# A minibinder on the helical face of an HPt domain

The surface this binder covers is mostly helical, a patch of leucine, isoleucine and aromatic side chains bordered by charged and polar ones. It belongs to an HPt domain-containing protein from the Bacteroidota/Chlorobiota group, and a 72-residue minibinder lays its helices 1 and 3 across it.

Target sequence: MDKLYSTDKIMTYVGNSEENCKELLRLFAETIPVELDKLRAEITNKNWEKAHEILHRIKPSFEIMQIKYGSEEFIKLNNNISSKIDLDNSLELYNNMKNHIFKAIEEIMVDINKD

Starting binder: MKKKPSKKEQIDEASFFVRLAKAALAPDEADLATKLTEIKEAIENANDDELEGLMDELSDLIQEALEARRRR

Folding the sequences together gives this model.
Amino acid sequence: MDKLYSTDKIMTYVGNSEENCKELLRLFAETIPVELDKLRAEITNKNWEKAHEILHRIKPSFEIMQIKYGSEEFIKLNNNISSKIDLDNSLELYNNMKNHIFKAIEEIMVDINKD
Amino acid sequence: MKKKPSKKEQIDEASFFVRLAKAALAPDEADLATKLTEIKEAIENANDDELEGLMDELSDLIQEALEARRRR
Repeated sequence: MDKLYSTDKIMTYVGNSEENCKELLRLFAETIPVELDKLRAEITNKNWEKAHEILHRIKPSFEIMQIKYGSEEFIKLNNNISSKIDLDNSLELYNNMKNHIFKAIEEIMVDINKD
Repeated sequence: MKKKPSKKEQIDEASFFVRLAKAALAPDEADLATKLTEIKEAIENANDDELEGLMDELSDLIQEALEARRRR
């Protein structure tokens, strides 16, 4: 009913294969937390250019997976870092964004482990 | 609201899928990793006429990487 993600776009990239879709979802769930940890580290160290590069790598996740929540926090975090405004708020925005992404990942893992 | 992805968006999507597909590869699958890098670069440099065919080739490479991972 209230799905936090969608596979509609990724199915076009995996030839409508349910098994390849599940494998791509596993890779997403494995890869994105690593990128988020790197982002947290760069924000903590005030390496704003590198933080912005990581945000650019994460950005397609919201459109490709159609993640329901967290894109507003992403947009604000990305704009603040690129414009060098309100930087003291960066970890709060990061944590809110991360929590939304992790809830989507939890739902993904429940869905792909159903049998 | 959103209809067709722009070329910039398609390049960003290709980069995302290449990163995931390369994460699927074993160290001895270097040829497929090279093909993924080459198709990403080709997409970045493509004109509009080339782009659809290159995105289809990307899909084939993604599926090959995922199938290899599933068989391990």

Every structure and binding change here is a computational prediction, not an observation. Each step changes the template, meaning the best design so far, and is judged against it. Changes always name binder residues.

## The two contact helices

Step 1. Is F16R+Q63N predicted to bind better than the template, worse, or the same?

Result: About the same, so the template stays. On helix 1, the binder's F16 lies against the target's F28, P60, S61 and I64. Arginine gives up F28 and S61 but forms a salt bridge with the target's E63. On helix 3, the binder's N63 still touches target V14 and adds a hydrogen bond to target N20. Polar gains may offset the lost aromatic packing.

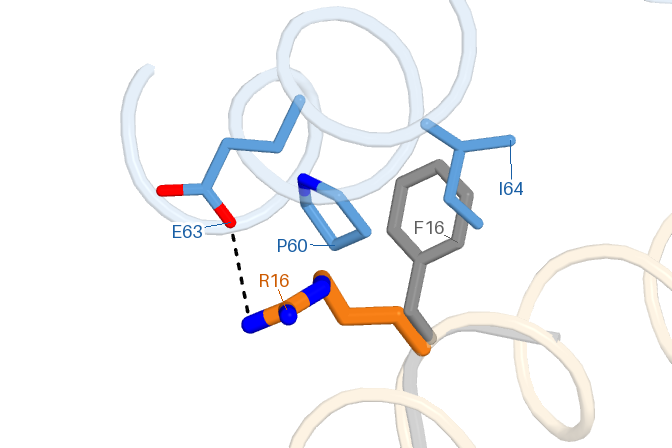
F16R near target P60, E63 and I64, with the old binder laid onto the new pose, the old side chain in gray, the new in orange and target residues in blue. Only one of the repeated predictions is pictured each time, with dashes for its possible hydrogen bonds; a bond that most other predictions lack is treated as absent in the text.

Step 2. Is Q63L+R69D expected to increase affinity?

Result: No, a large decrease is expected, and the model cannot place the variant reliably. In the template, the binder's R69, on helix 3, forms salt bridges with the target's E23 and E30. Aspartate would face them with a like charge, a plausible source of repulsion, though Q63L may contribute too.

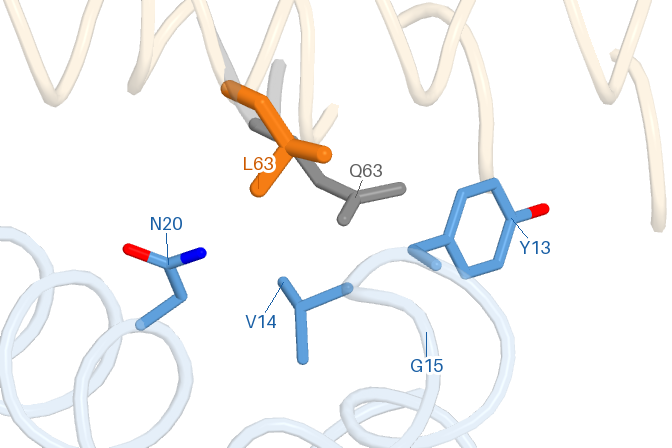
Q63L beside target Y13, V14, G15 and N20.

Step 3. Does the E13L+L20I variant lose predicted affinity?

Result: No, it is roughly preserved, and the template stands. Leucine at binder position 13 cannot make the glutamate's salt bridge to target K9, but it rests against target Y13 and I64, and the binder's E9 takes over the bridge. The binder's I20 keeps target L24 and trades T31 for L27 and F28, remaining in greasy company.

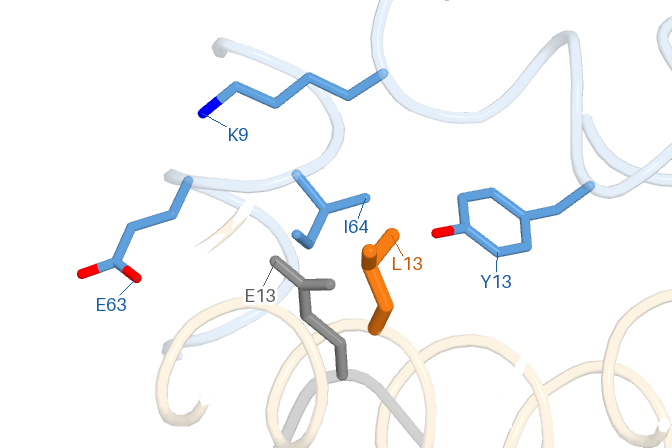
E13L among target K9, Y13, E63 and I64.

Step 4. Is D12N+F17N+R70K likely to harm binding?

Result: Yes, severely, by the prediction. The binder's F17, on helix 1, touches the target's I10, Y13, L24 and I64, whereas asparagine reaches only Y13. Binder position 12 stays peripheral, and K70 reproduces the arginine's contacts with target E19, N20 and E23. A polar amide in hydrophobic surroundings is the likeliest cause, but it is not tested alone.

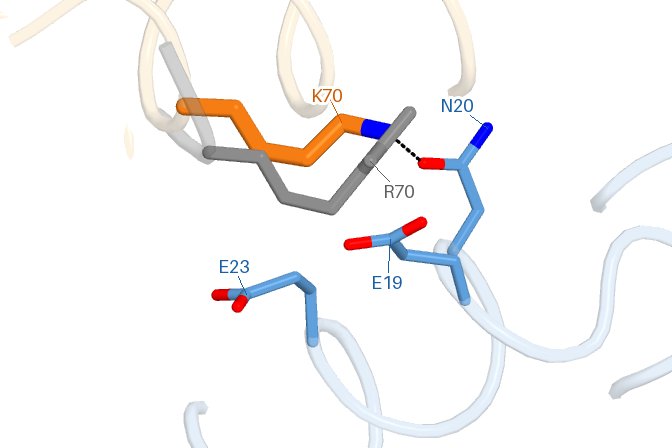
R70K beside target E19, N20 and E23.

Step 5. Would you class D12E+E13D as enhancing, reducing or neutral for predicted affinity?

Result: Neutral, and neither change is kept. The binder's shorter D13 still pairs with the target's K9. Its longer E12 reaches a salt bridge with target K59 but also approaches the negative target E63, so attraction and repulsion may cancel.

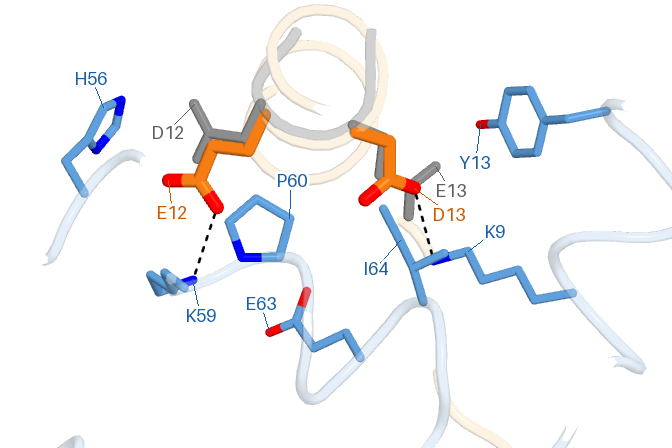
E13D and D12E near target K9, Y13, K59, P60, E63 and I64.

## The middle of helix 1

Step 6. How does F17V+A23K compare with the template in predicted binding?

Result: Better, and it becomes the template. The binder's V17 keeps only target Y13, while K23 lies against target T31, which alanine hardly reached. The binder's F16 gains target I32, and its L20 gains target F28.

Notice that asparagine at position 17 gave up the same contacts in step 4, with the same gains nearby. The contacts at 17 therefore cannot explain the opposite outcomes. Valine's nonpolar character may matter, as may the accompanying changes.

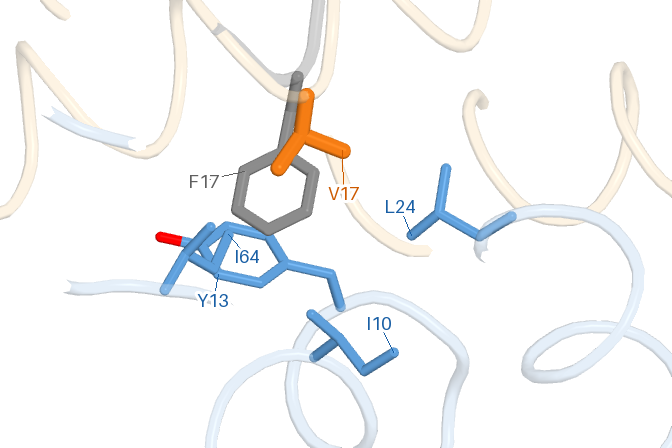
F17V with target I10, Y13, L24 and I64.

Step 7. Should we expect F16Q+E67Q to raise affinity?

Result: No, a decrease is expected. Glutamine at binder position 16 hydrogen-bonds to the target's S61 but leaves F28, I32 and I64, while position 67, on helix 3, only grazes target N20 either way. Lost hydrophobic contact probably matters. Arginine was tolerated at 16 on the earlier template, but it kept target I64 and added a salt bridge.

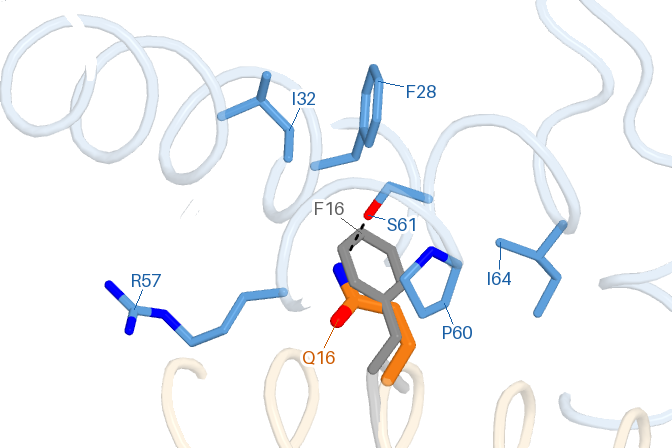
F16Q among target F28, I32, R57, P60, S61 and I64.

## Helix 3 and its partners on helix 1

Step 8. Does R19Q+L66K lose affinity in the model?

Result: Yes, a great deal, and no trustworthy pose emerges. In the template, the binder's R19, on helix 1, pairs with target E35, and its L66, on helix 3, nestles against target N20, E23 and L24. Glutamine removes the charge from that pair, while lysine brings a charge to a spot that may need to be nonpolar. This step cannot separate the two.

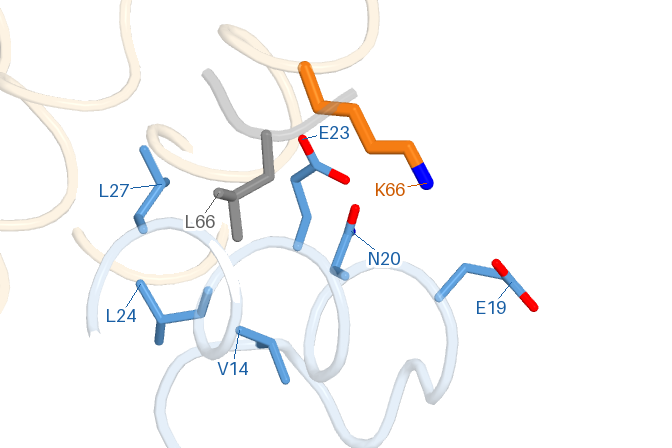
L66K near target N20, E23, L24 and L27, with the variant laid onto the earlier design's pose.

Step 9. Is L58F+R69W likely to be harmful?

Result: Yes, a large loss of binding is predicted. The binder's F58 touches target Y13, as leucine did. Its W69 still lies along target E23 and L27 but cannot form the salt bridges to E23 and E30. Losing the positive charge beside those acids is a reasonable explanation, although the larger residue at 58 could also fit poorly.

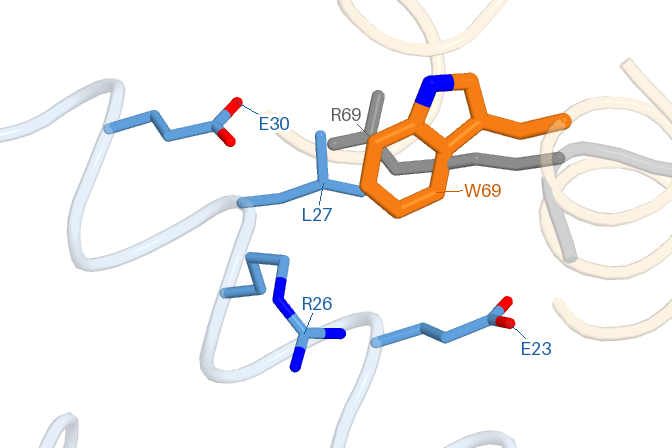
R69W beside target E23, R26, L27 and E30.

Step 10. Is D12V+L66Y predicted to be affinity-enhancing, affinity-reducing or neutral?

Result: Strongly affinity-reducing. The binder's V12 settles against target P60, and its Y66 adds target V14 and L27 to the leucine's contacts. Yet the binder's A24 and R69 both lose target L27, and its S59 loses a hydrogen bond to the backbone of target Y13. The ring may crowd its neighbors out of place, so touching more does not ensure a better fit.

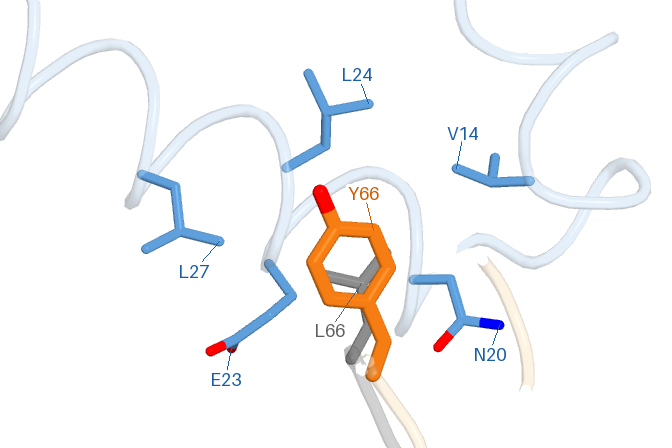
L66Y among target V14, N20, E23, L24 and L27.

Step 11. Does the model make D12S+S59E better, worse or the same?

Result: About the same, so the template is unchanged. Binder position 12 only brushes target P60, before and after. The binder's E59 stretches along target Y13, V14 and G15 and hydrogen-bonds to the backbone of G15 instead of Y13. One backbone bond seems to substitute for the other.

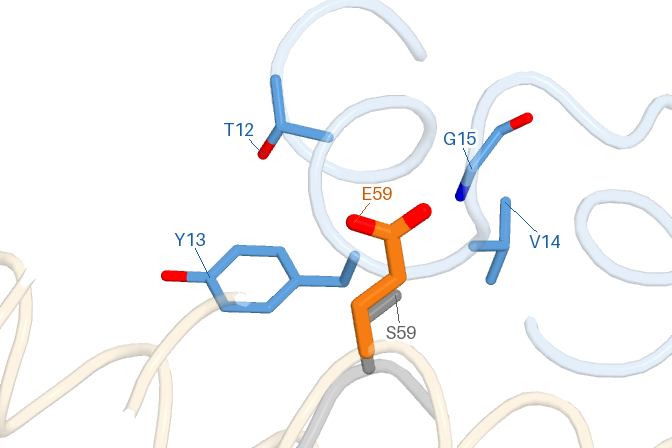
S59E beside target T12, Y13, V14 and G15.

Step 12. Is an increase in affinity expected from L20I+S59M+L66Y?

Result: No, a steep decrease is expected, with a pose too uncertain to interpret. L20I was tolerated in step 3, while methionine at binder position 59 lacks the hydroxyl that bonds to the target backbone. L66Y now appears in two heavy losses, which makes it the leading suspect without isolating it.

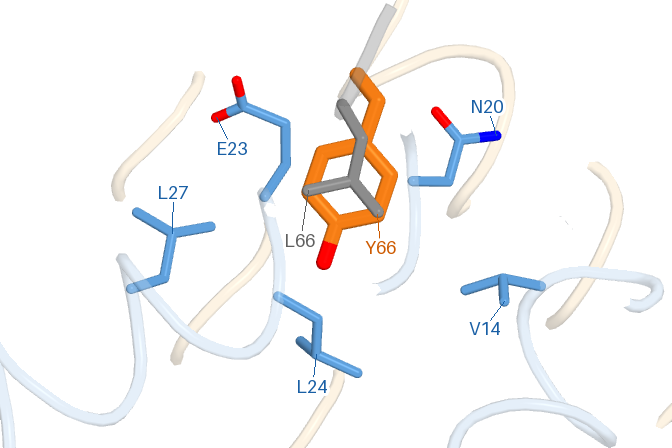
L66Y with target V14, N20, E23, L24 and L27.

## The borders of the patch

Step 13. Does R19T+E67F give up predicted affinity?

Result: Yes, affinity is lost. The binder's R19 pairs with target E35 and lies against the like-charged target R57, whereas threonine makes no lasting contact. The binder's F67 scarcely meets target N20, so its ring gains little. Either the vacated space at 19 or the unpartnered ring could be responsible.

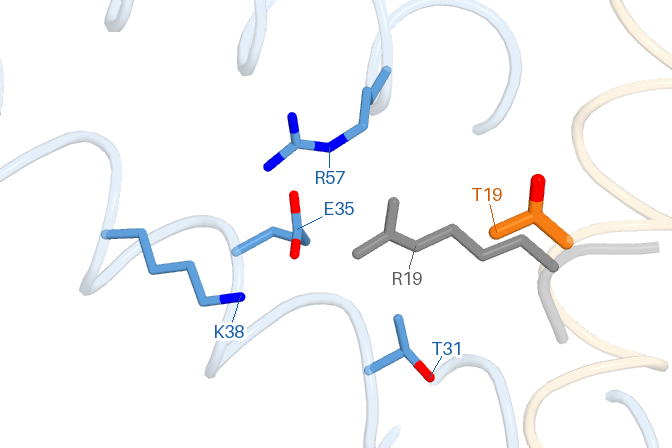
R19T near target T31, E35, K38 and R57.

Step 14. Is E13Y+A14F likely to hurt binding?

Result: Yes, it is predicted to be harmful. The new tyrosine at binder position 13 lies toward the target's P60, E63 and I64 and hydrogen-bonds to E63, abandoning the target's K9 and Y13. The binder's F14 meets that target tyrosine, while the binder's M55 loses it. Leucine at 13 did without the salt bridge in step 3, so the added bulk may be the greater problem.

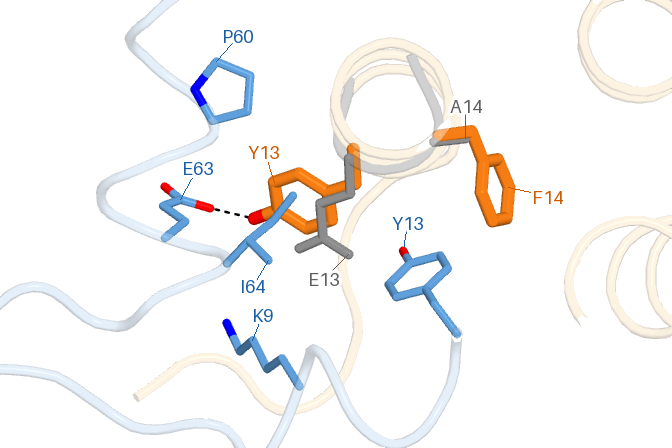
E13Y and A14F near target K9, Y13, P60, E63 and I64.

Step 15. Where does R19K+I62E fall in the prediction: enhancing, reducing or neutral?

Result: Reducing, by a wide margin. The binder's K19 keeps the salt bridge to target E35, though it no longer rests on target R57. Position 62, on helix 3, has only a faint touch with target Y13 before and after. These contacts do not explain so large a loss. A charge replacing isoleucine may disturb the binder's own packing.

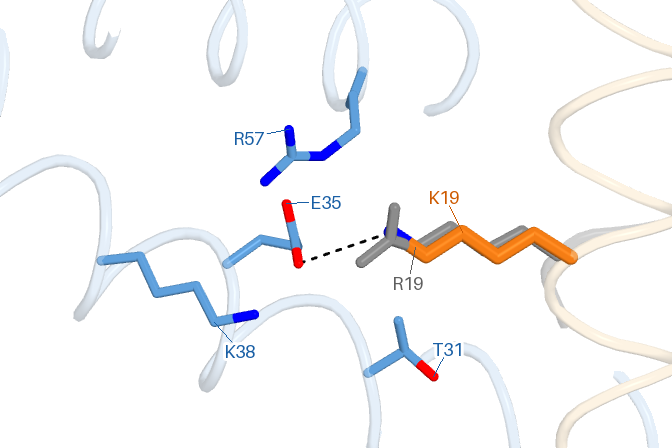
R19K near target T31, E35, K38 and R57.

Step 16. Is R19Q+R69K modelled as better than the template, worse, or the same?

Result: About the same, and the template stays. The binder's Q19 only skims target T31 and E35, so the salt bridge there looks dispensable. That points to L66K as the main cause of the loss in step 8. The binder's K69 lets go of target L27 and E30 but still pairs with E23, retaining the positive charge that aspartate and tryptophan lacked.

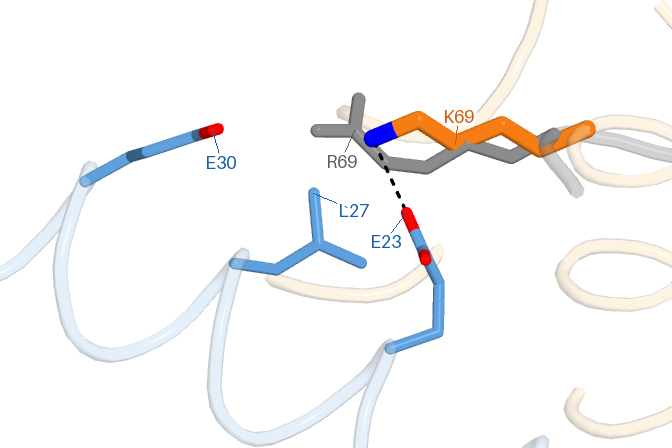
R69K beside target E23, L27 and E30.

## The hydrophobic contacts of both helices

Step 17. Is Q63D+L66G expected to strengthen binding?

Result: No, it is expected to weaken it greatly. The binder's D63 exchanges contact with target V14 for a hydrogen bond to target N20. Its G66 has no side chain to reach target L24, and its R69 and R70 lose contacts as well. Glycine probably leaves a hollow and may loosen the helix.

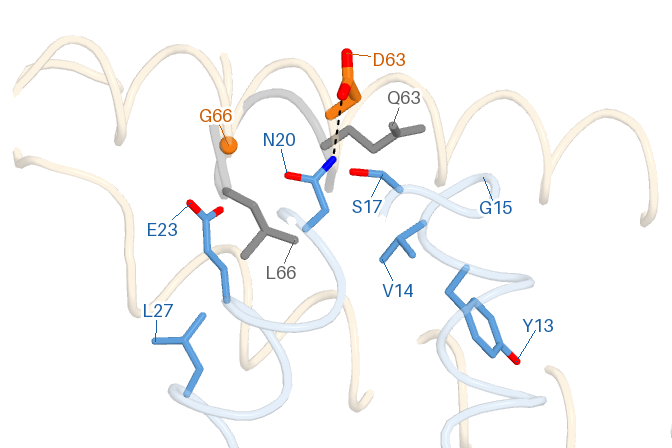
L66G and Q63D near target V14, N20, E23 and L27.

Step 18. Does K2F+R19W lose affinity in the prediction?

Result: No, it gains affinity and becomes the template. Binder position 2 sits in a loop and has no sustained contact with the target as either residue. The binder's W19 spreads over target T31, I32, E35 and R57, giving up the salt bridge but also removing the positive charge beside R57. Glutamine removed that charge without a gain, so the broad ring is the likelier source of improvement, though K2F is not tested separately.

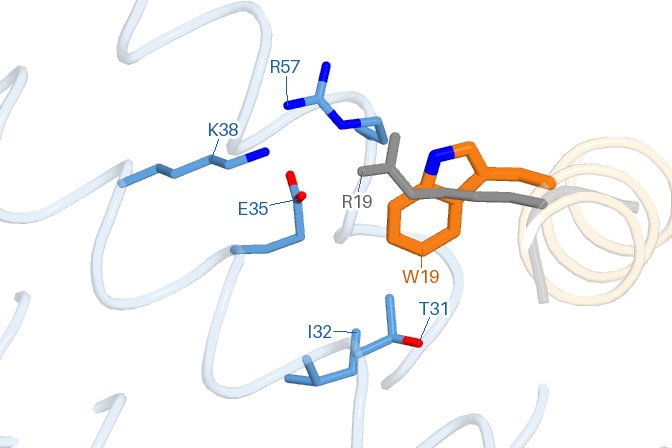
R19W among target T31, I32, E35, K38 and R57.

Step 19. Is D12S+E13D+L20M likely to be harmful to binding?

Result: No, it is predicted to help, and all three changes are kept. The binder's S12 replaces a like-charge approach to target E63 with a hydrogen bond. Its D13 preserves the links to target K9 and Y13. Its M20 touches target L24, L27, F28 and T31, as leucine did, perhaps with a more adaptable fit. D12S and E13D each appeared in neutral steps, but in other company and on earlier templates, so no single change earns the credit.

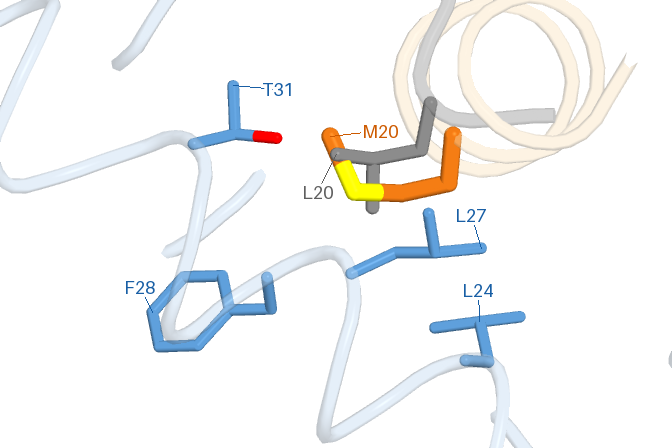
L20M against target L24, L27, F28 and T31.

## The interface as a whole

The best design comes from step 19 and carries K2F+D12S+E13D+F17V+R19W+L20M+A23K. It is predicted to bind far better than the starting binder, with a confidently modelled interface.

Final binder: MFKKPSKKEQISDASFVVWMAKKALAPDEADLATKLTEIKEAIENANDDELEGLMDELSDLIQEALEARRRR

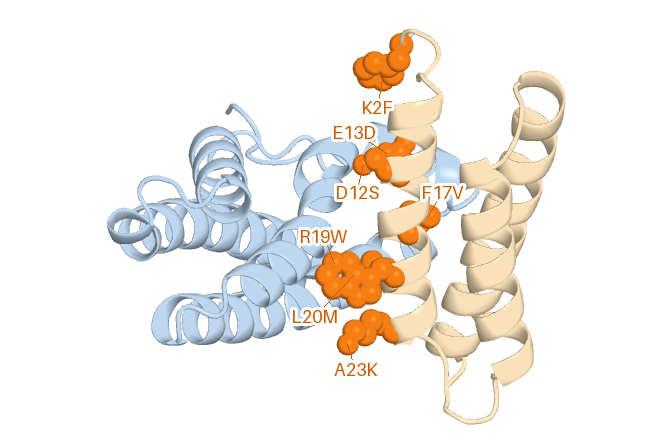
The whole final complex, with the target in pale blue, the binder in pale orange and the side chains that differ from the start as orange spheres.

So what does this target want? Since the changes came in groups, the answer is an inference. On helix 1, the predictions favor hydrophobic cover: phenylalanine at binder position 16 over target F28, P60 and I64, a small nonpolar residue at 17 against target Y13, tryptophan at 19 across target T31, I32, E35 and R57, and methionine at 20 on target L24, L27 and F28. At the edge, they favor serine at 12 beside target E63 and a short acid at 13 facing target K9.

On helix 3, they favor what the binder starts with: leucine at 66 against target L24, a positive charge at 69 facing target E23, nonpolar residues at 58 and 62, and a side chain at 59 that can hydrogen-bond to the target backbone.

The predictions argue against lysine, tyrosine or glycine at binder position 66, losing the charge at 69, an acid at 62, amides at 16 or 17, and paired aromatic rings at 13 and 14.